The target was 2-amino-4-hydroxy-6-hydroxymethyldihydropteridine pyrophosphokinase from Verrucomicrobiales, an enzyme of folate biosynthesis. Its site for an 82-residue minibinder consisted mainly of a helix and the loop that follows it.

Target sequence: MPLVAIALGSNLGDREANIAAAISSLRSLACPERPFLVASIHDTEPDGCPAGSPRFLNTAVAFDYSGGDPLELLARTQAIERELGREPSPVRNAPRVIDIDILTFGGMTLDHPALTLPHPRIAERTFVHLPLREIVPDS

Starting binder sequence: QAALRSFPPGATPEEQRVQLEIYRKEDFYALERARAKRAIAEAASPEERERNRSVYKAILRAELRELTELQRRYAEVLRRDQ

Structure prediction before any mutation:
């Protein structure tokens, strides 16, 4: 079972509750026999967002995924986003109830139109890199 | 449920104790979430439903805060054991 790492962000509505609900749903994807790791919550300024956009809460989780396919995991995370009320928006980078981004999938390298692994912007995004290092130290 | 959970190889007694506390709290909050979601579904009025949604959100926030703190304690125990 691959160890997966996932970034979470929210800047719309009850941000902490949105993140907590996403984490709860992600726990159902984890191998119950293995630890489920949750980073600290970071309060961050919006990056690349419209002027006046609300601040984000960001965190990361890591767990052993009970499935074996990164595109299957992507479909599952997209379903969680929809269940939590994420709505399509015509405005680029509009405020969002929840973002769930796959960062790594075991040691896999993937270059697929829907998903690039490892996520290409981990190192340059402090709001991703810092929480990730709390739970996966050499990442 | 917790009895089926395993420890990382070579885990010390203190590491196992903190990991067990994490597992127990995960199970506790899973039951609390299920109970709270049922209360939302069974609410007799819009006002009761809204109150029950507030309880559900409070449970979600409490779970997040407690499990994050327990994981921080676990990480500290692991670091000391190196």
């Amino acid at each position: 079972m691959p160890l997966v790492a996932i970034a979470l962000g929210s800047n719309l509505g009850d941000r902490e509750a949105n993140i907590a609900a996403a984490i709860s749903s992600l726990r159902s994807l984890a191998c119950p026999e293995r630890p489920f790791l949750v980073a600290s919550i970071h309060d961050t300024e919006p990056d690349g967002c419209p002027a006046g956009s609300p601040r984000f809460l960001n965190t990361a989780v890591a767990f052993d995924y009970s499935g074996g396919d990164p595109l299957e995991l992507l479909a599952r995370t997209q379903a969680i986003e929809r269940e939590l009320g994420r709505e399509p928006s015509p405005v680029r980078n509009a405020p969002r109830v929840i973002d769930i981004d796959i960062l790594t999938f075991g040691g896999m390298t993937l270059d697929h139109p829907a998903l690039t692994l490892p996520h290409p912007r981990i190192a340059e995004r402090t709001f991703v890199h810092l929480p990730l290092r709390e739970i996966v130290p050499d990442s | 449920q917790a009895a089926l959970r395993s420890f990382p190889p070579g885990a010390t007694p203190e590491e196992q104790r903190v990991q067990l506390e994490i597992y127990r709290k995960e199970d506790f909050y899973a039951l609390e979430r299920a109970r709270a979601k049922r209360a939302i579904a069974e609410a007799a009025s819009p006002e009761e439903r809204e109150r029950n949604r507030s309880v559900y959100k409070a449970i979600l926030r409490a779970e997040l805060r407690e499990l994050t703190e327990l994981q921080r304690r676990y990480a500290e125990v692991l670091r000391r054991d190196q």

On the target, Asp14 and Glu16 formed an acidic end of the site. The helix continued through small residues, including Ala17, Ala20, Ala21 and Ser24, to the positively charged Arg27, and the loop contributed Pro32 to Val38. All structures and changes in binding described here were computed, and none was measured.

## Mutant 1: position 67

Leu67→Asp, in the binder's second helix, ranked better than the starting design. Leucine had only grazed target Arg27, whereas aspartate formed a salt bridge with it and lay against target Val38. Elsewhere, binder Arg61 gained a salt bridge to target Glu16, and binder Gln71 met target Ile135. The new charge pairs probably outweighed the approach of binder Lys25 to the like-charged Arg27. This mutant became the working design.

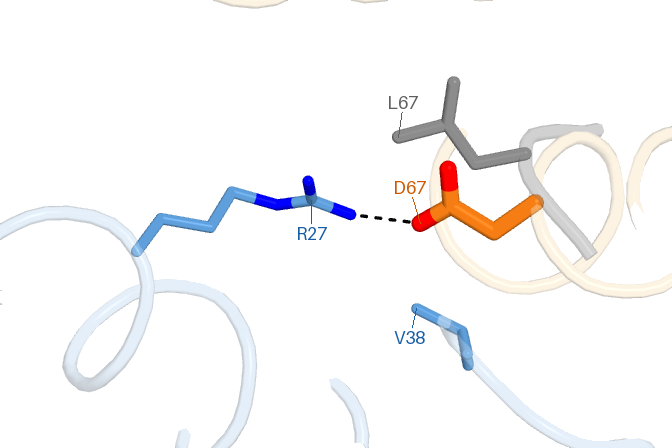
Leu67→Asp beside target Arg27 and Val38, with the old side chain gray, the new one orange and target residues blue. Each close-up shows one of several predicted models, with close polar atoms joined by dashes; some don't hold up in repeat predictions, and the text doesn't count them.

## Mutant 2: position 60

Leu60→Phe, also in the second helix, was predicted to diminish binding greatly. Leucine had rested on target Ala20, Ala21 and Ser24, but with phenylalanine the binder could not be placed reliably. Such small residues let helices approach closely, perhaps leaving too little room for a rigid ring. Leu60 stayed.

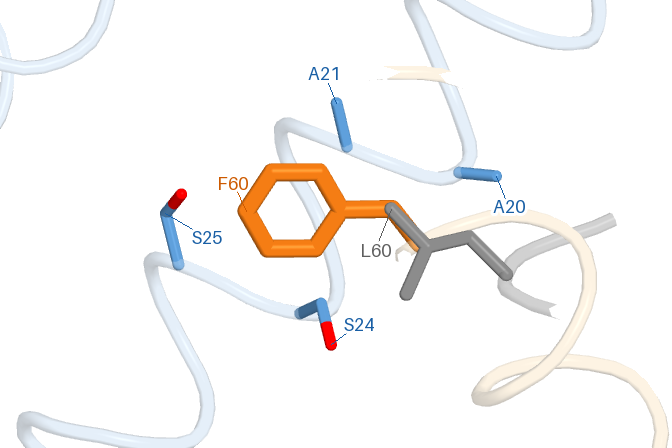
Leu60→Phe with target Ala20, Ala21, Ser24 and Ser25.

## Mutant 3: position 71

Gln71→Trp was expected to give a weaker binder and was discarded. Glutamine had reached from the second helix to target Val38 and Ile135. Tryptophan lay against target Leu37 instead, and binder Arg61 lost its salt bridge to target Glu16. The new nonpolar contact apparently did not repay these losses.

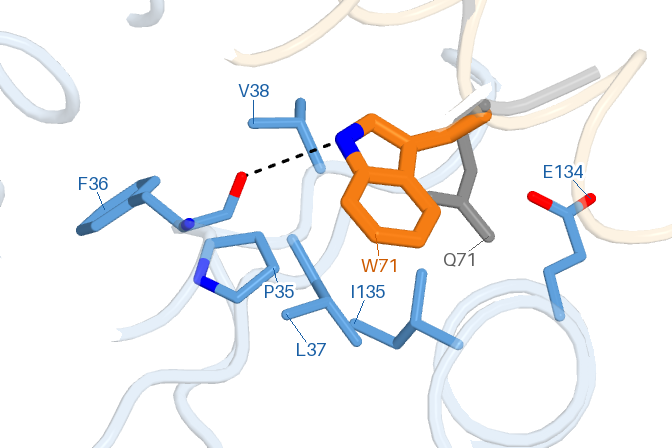
Gln71→Trp near target Leu37, Val38 and Ile135.

## Mutant 4: position 16

Gln16→Lys, in the binder's first helix, ranked better and entered the working design. Neither side chain made a lasting contact with the target, so the contacts did not explain the gain.

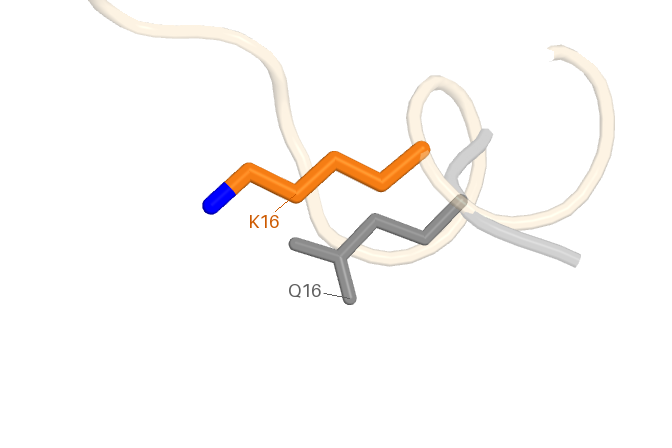
Gln16→Lys, with no target residue near enough to be drawn.

## Mutant 5: positions 25 and 60

Lys25→Gln + Leu60→Phe was expected to reduce affinity sharply. The first edit removed a positive charge near target Arg27, which in principle relieves repulsion. The second replaced the leucine facing target Ala20, Ala21 and Ser24, and no dependable model of the complex emerged. Phenylalanine was the likely cause, having done the same alone in mutant 2. Neither edit was kept.

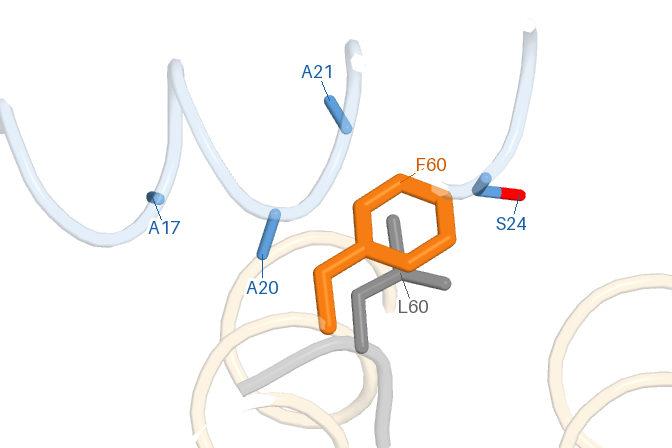
Leu60→Phe with target Ala17, Ala20, Ala21 and Ser24.

## Mutant 6: position 60

With Leu60→Tyr, the binder ranked far worse than the working design. Its position on the target again became uncertain once leucine no longer covered target Ala20, Ala21 and Ser24. Tyrosine's hydroxyl offered no rescue, suggesting that the aromatic ring itself was the difficulty. Leucine was retained.

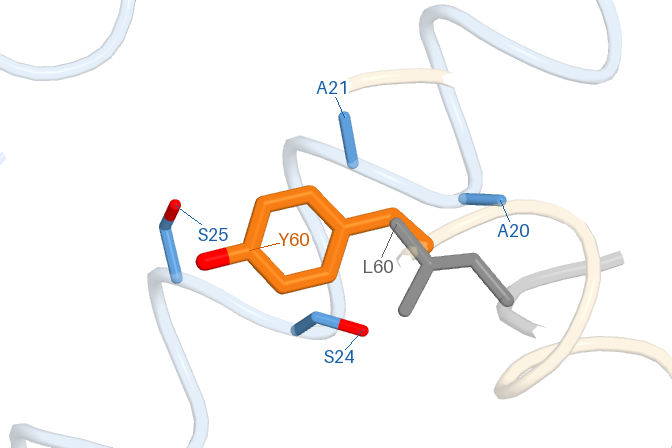
Leu60→Tyr with target Ala20, Ala21, Ser24 and Ser25.

## Mutant 7: position 67

Asp67→Asn was predicted to diminish binding severely and was rejected. Aspartate had paired with target Arg27 and touched Val38, while the mutant had no trustworthy placement. Asparagine has nearly the same shape but no charge. Since uncharged leucine had been tolerated here, a plausible reading was that asparagine supplied neither a salt bridge nor a useful nonpolar surface.

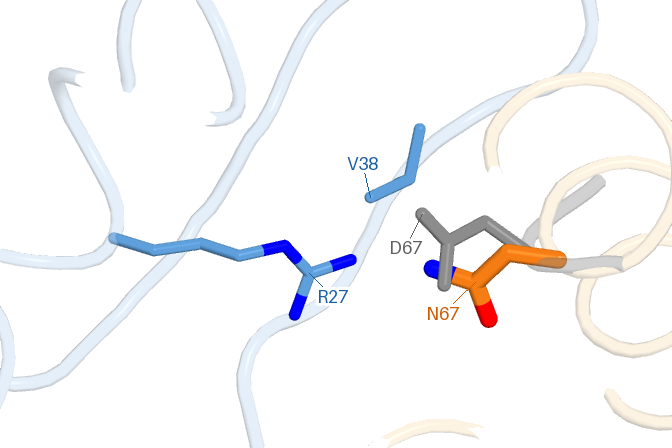
Asp67→Asn beside target Arg27 and Val38.

## Mutant 8: positions 5, 6 and 61

Arg5→Asp + Ser6→Asn + Arg61→Gly was expected to make a much weaker binder. In the binder's N-terminal loop, Arg5 and Ser6 had hydrogen-bonded to the backbone of target Pro32 and Glu33, respectively. Asp5 made no persistent contact, and Asn6 only brushed Glu33. In the second helix, Gly61 gave up arginine's salt bridges to target Asp14 and Glu16 and scarcely reached Ala20. Both ends of the interface thus lost polar contacts, although no single edit could be blamed. All three were dropped.

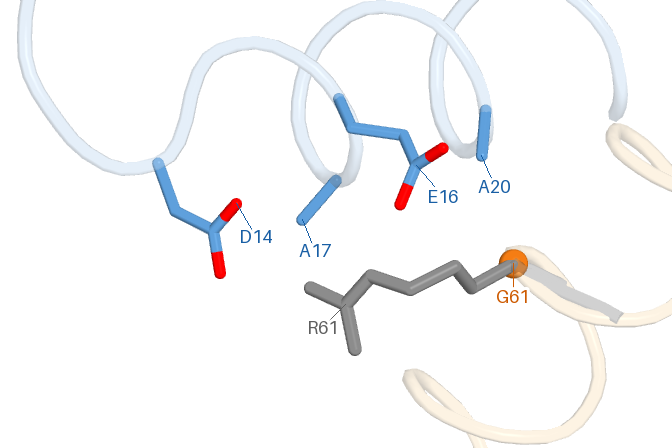
Arg61→Gly with target Asp14, Glu16, Ala17 and Ala20.

## Mutant 9: position 3

Ala3→Leu ranked worse, leaving the working design unchanged. Alanine, in the N-terminal loop, had sat against target Pro32, but leucine found no stable partner. The larger side chain may not have fitted the same space.

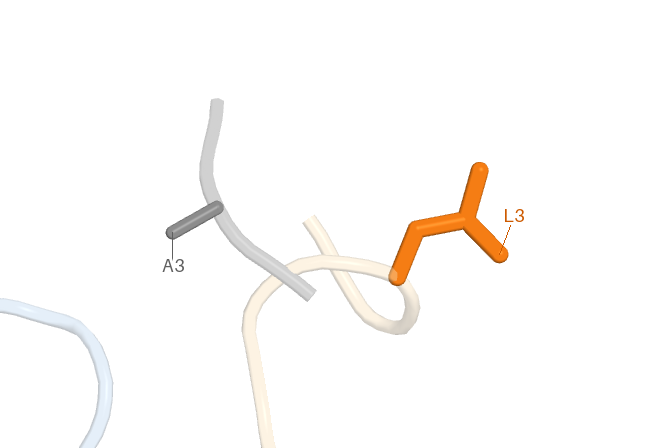
Ala3→Leu, with the old binder laid onto the new pose and no target residue close enough to be drawn.

## Mutant 10: positions 5 and 22

Arg5→His + Ile22→Val was expected to reduce affinity and was set aside. Arginine had hydrogen-bonded to the backbone of target Pro32 and lain along Glu33, whereas the shorter histidine merely skimmed both. In the first helix, valine lost isoleucine's marginal contact with target Pro35. The hydrogen bond seemed the larger loss, but the edits were not tested separately.

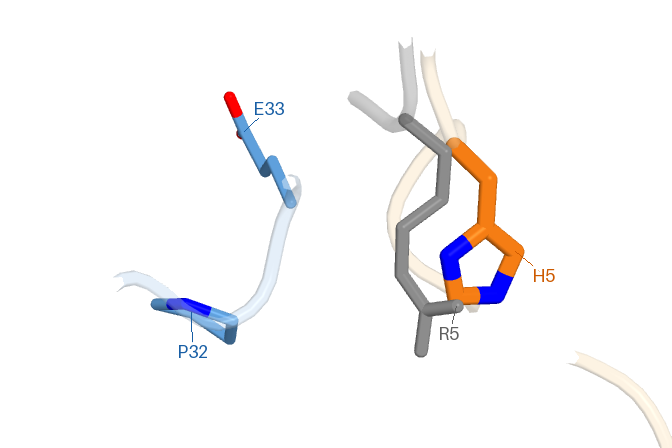
Arg5→His beside target Pro32 and Glu33.

## Mutant 11: positions 6, 19 and 67

Ser6→Lys + Gln19→Asn + Asp67→Leu was predicted to boost binding greatly and became the working design. Lys6, like serine before it, used its backbone to hydrogen-bond to target Glu33. In the first helix, Asn19 exchanged glutamine's contact with target Pro35 for a hydrogen bond to the backbone of Pro32. The restored Leu67 gave up the salt bridge to target Arg27 and lay against that residue, whose long side chain also offers nonpolar surface.

The whole binder shifted. Its Arg33 and Glu63 gained hydrogen bonds to target Ser24, and its Leu64 met target Ile23, while its Tyr23 lost contact with target Glu33, Arg34 and Pro35. This new seating may explain why leucine now served where aspartate had earlier been preferred, though the gain could not be assigned to any one edit.

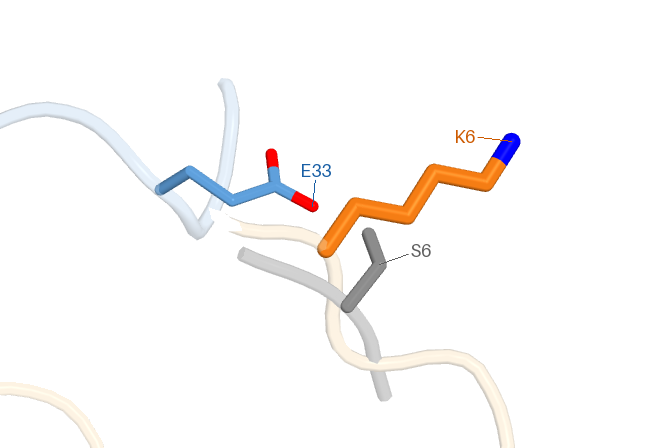
Ser6→Lys beside target Glu33, with the old binder laid onto the new pose.

## Mutant 12: positions 8 and 71

Pro8→Leu + Gln71→Glu was expected to enhance affinity, and both edits were carried forward. In the binder's loop, proline had hardly reached target Glu33, while leucine lay against both Glu33 and Arg34. Glu71 preserved glutamine's contacts with target Pro35 and Phe36, including the hydrogen bond to the Phe36 backbone, and added a salt bridge to Arg27. Binder Glu26 also paired with Arg27, and binder Leu64 reached target Val38. Better packing and charge complementarity could both have contributed.

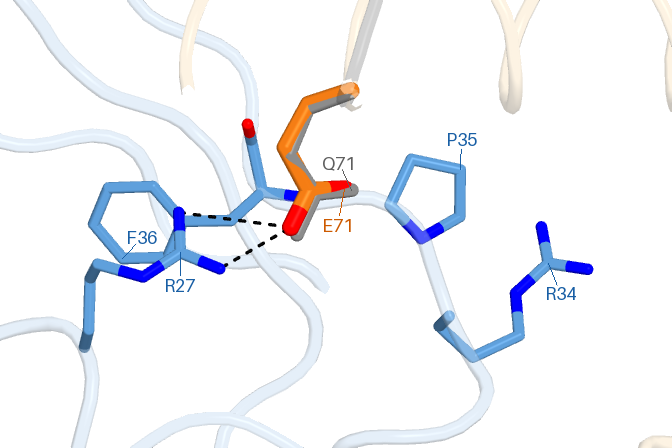
Gln71→Glu with target Arg27, Arg34, Pro35 and Phe36.

## Mutant 13: position 75

Ala75→Leu ranked about level with the working design. Alanine, late in the second helix, had touched target Pro35, and leucine touched Leu37 instead. One nonpolar contact apparently replaced another of similar worth, and Ala75 remained.

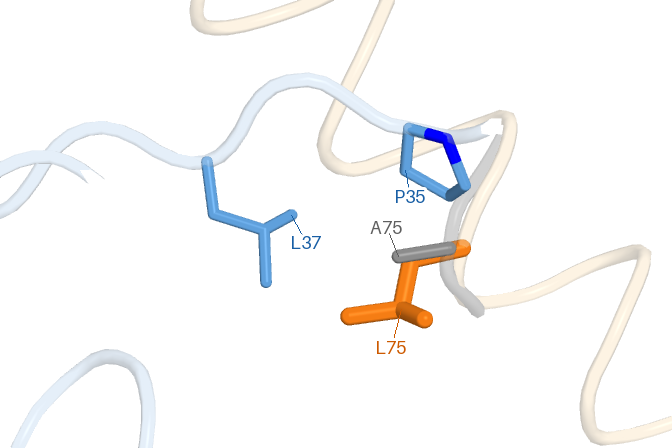
Ala75→Leu near target Pro35 and Leu37.

## Mutant 14: positions 61, 67 and 74

Arg61→Tyr + Leu67→Met + Tyr74→Phe was predicted to diminish binding. Tyr61 replaced the salt bridge to target Asp14 with a hydrogen bond and leaned on Glu16 and Ala17. Met67 met target Arg27 as leucine had. Phe74 still covered target Glu33, Arg34 and Pro35 but, lacking a hydroxyl, lost the hydrogen bond to the Glu33 backbone.

Binder Leu8, Asn19 and Leu64 also lost their respective interactions with target Arg34, Pro32 and Val38. Weaker polar anchoring was a possible cause, with each edit's share unresolved. None was adopted.

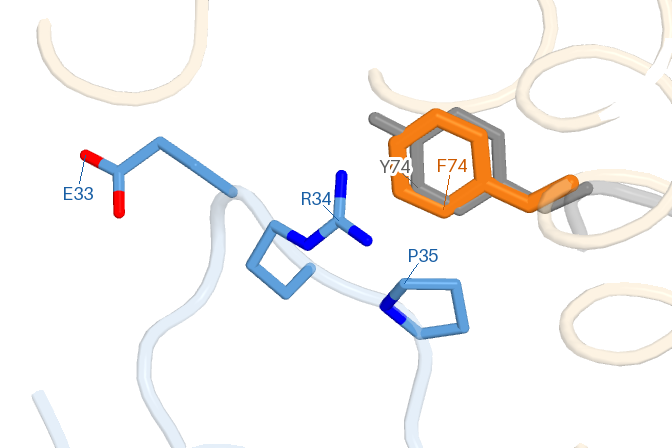
Tyr74→Phe with target Glu33, Arg34 and Pro35.

## Mutant 15: positions 71 and 75

Glu71→Leu + Ala75→Trp ranked far worse and was discarded. The complex could not be modelled with confidence. Leucine could not reproduce glutamate's bonds to target Arg27 and the Phe36 backbone, and tryptophan added much bulk where alanine had met target Pro35. Either change, or both, might have unseated the binder.

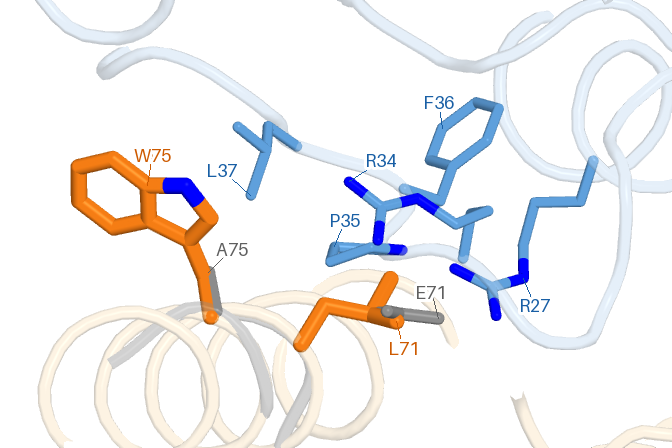
Glu71→Leu + Ala75→Trp laid onto the earlier design's pose, with target Arg27 and Arg34 to Leu37.

## Mutant 16: position 78

Leu78→Gln, near the end of the second helix, was expected to reduce affinity greatly. Both side chains lay against target Pro35, but binder Asn19 lost its hydrogen bond to target Pro32, and binder Glu26 and Leu64 lost their packing against target Arg27 and Val38, respectively. A polar amide was probably a poorer partner for the proline ring, with effects that spread along the interface. Leu78 was kept.

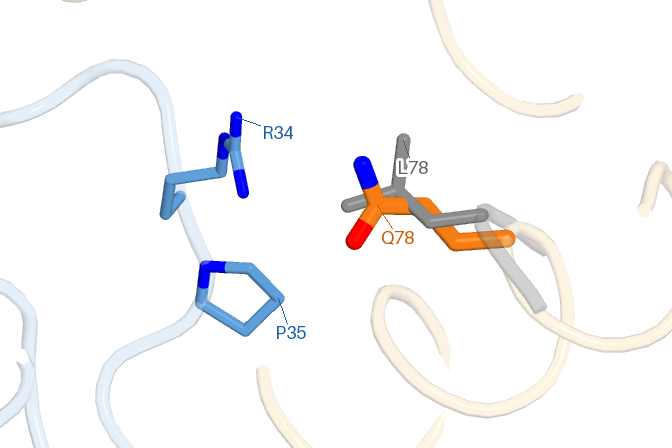
Leu78→Gln beside target Arg34 and Pro35.

## The resulting design

The best design was mutant 12, which ranked far better than the start and had a confidently predicted interface. It carried Ser6→Lys + Pro8→Leu + Gln16→Lys + Gln19→Asn + Gln71→Glu, with position 67 back at its original leucine.

Final binder sequence: QAALRKFLPGATPEEKRVNLEIYRKEDFYALERARAKRAIAEAASPEERERNRSVYKAILRAELRELTELERRYAEVLRRDQ

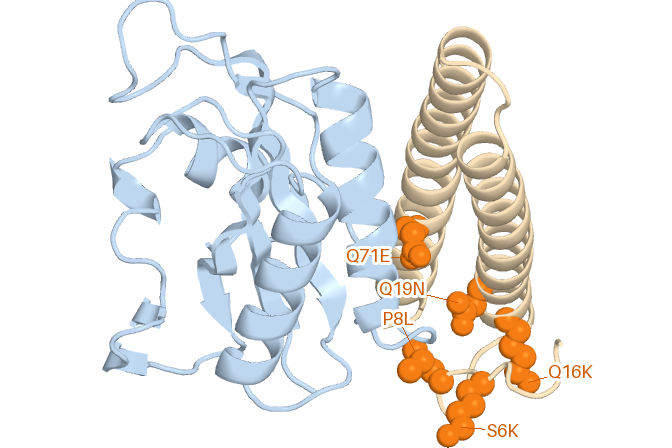
The final complex, with the target pale blue, the binder pale orange and side chains that differ from the start as orange spheres.

Along the target helix, the predictions favored aliphatic side chains on the binder: Leu60 against Ala21, Leu64 against Ala20 and Ile23, and Leu67 against Arg27, although aspartate had suited position 67 in the earlier pose. Polar partners surrounded this strip. Binder Glu26 and Glu71 paired with target Arg27, binder Arg61 with target Asp14, and binder Arg33 and Glu63 with target Ser24.

Along the target loop, the favored design hydrogen-bonded to the backbone through binder Asn19, Glu71 and Tyr74. It covered target Pro35 with Tyr74, Ala75 and Leu78, and laid Leu8 against target Glu33 and Arg34. The predictions most clearly disfavored an aromatic ring at binder position 60, asparagine at 67 and glutamine at 78, followed by tryptophan at 71 and leucine at 3. They also went against combinations that removed the charge at 61 or 71.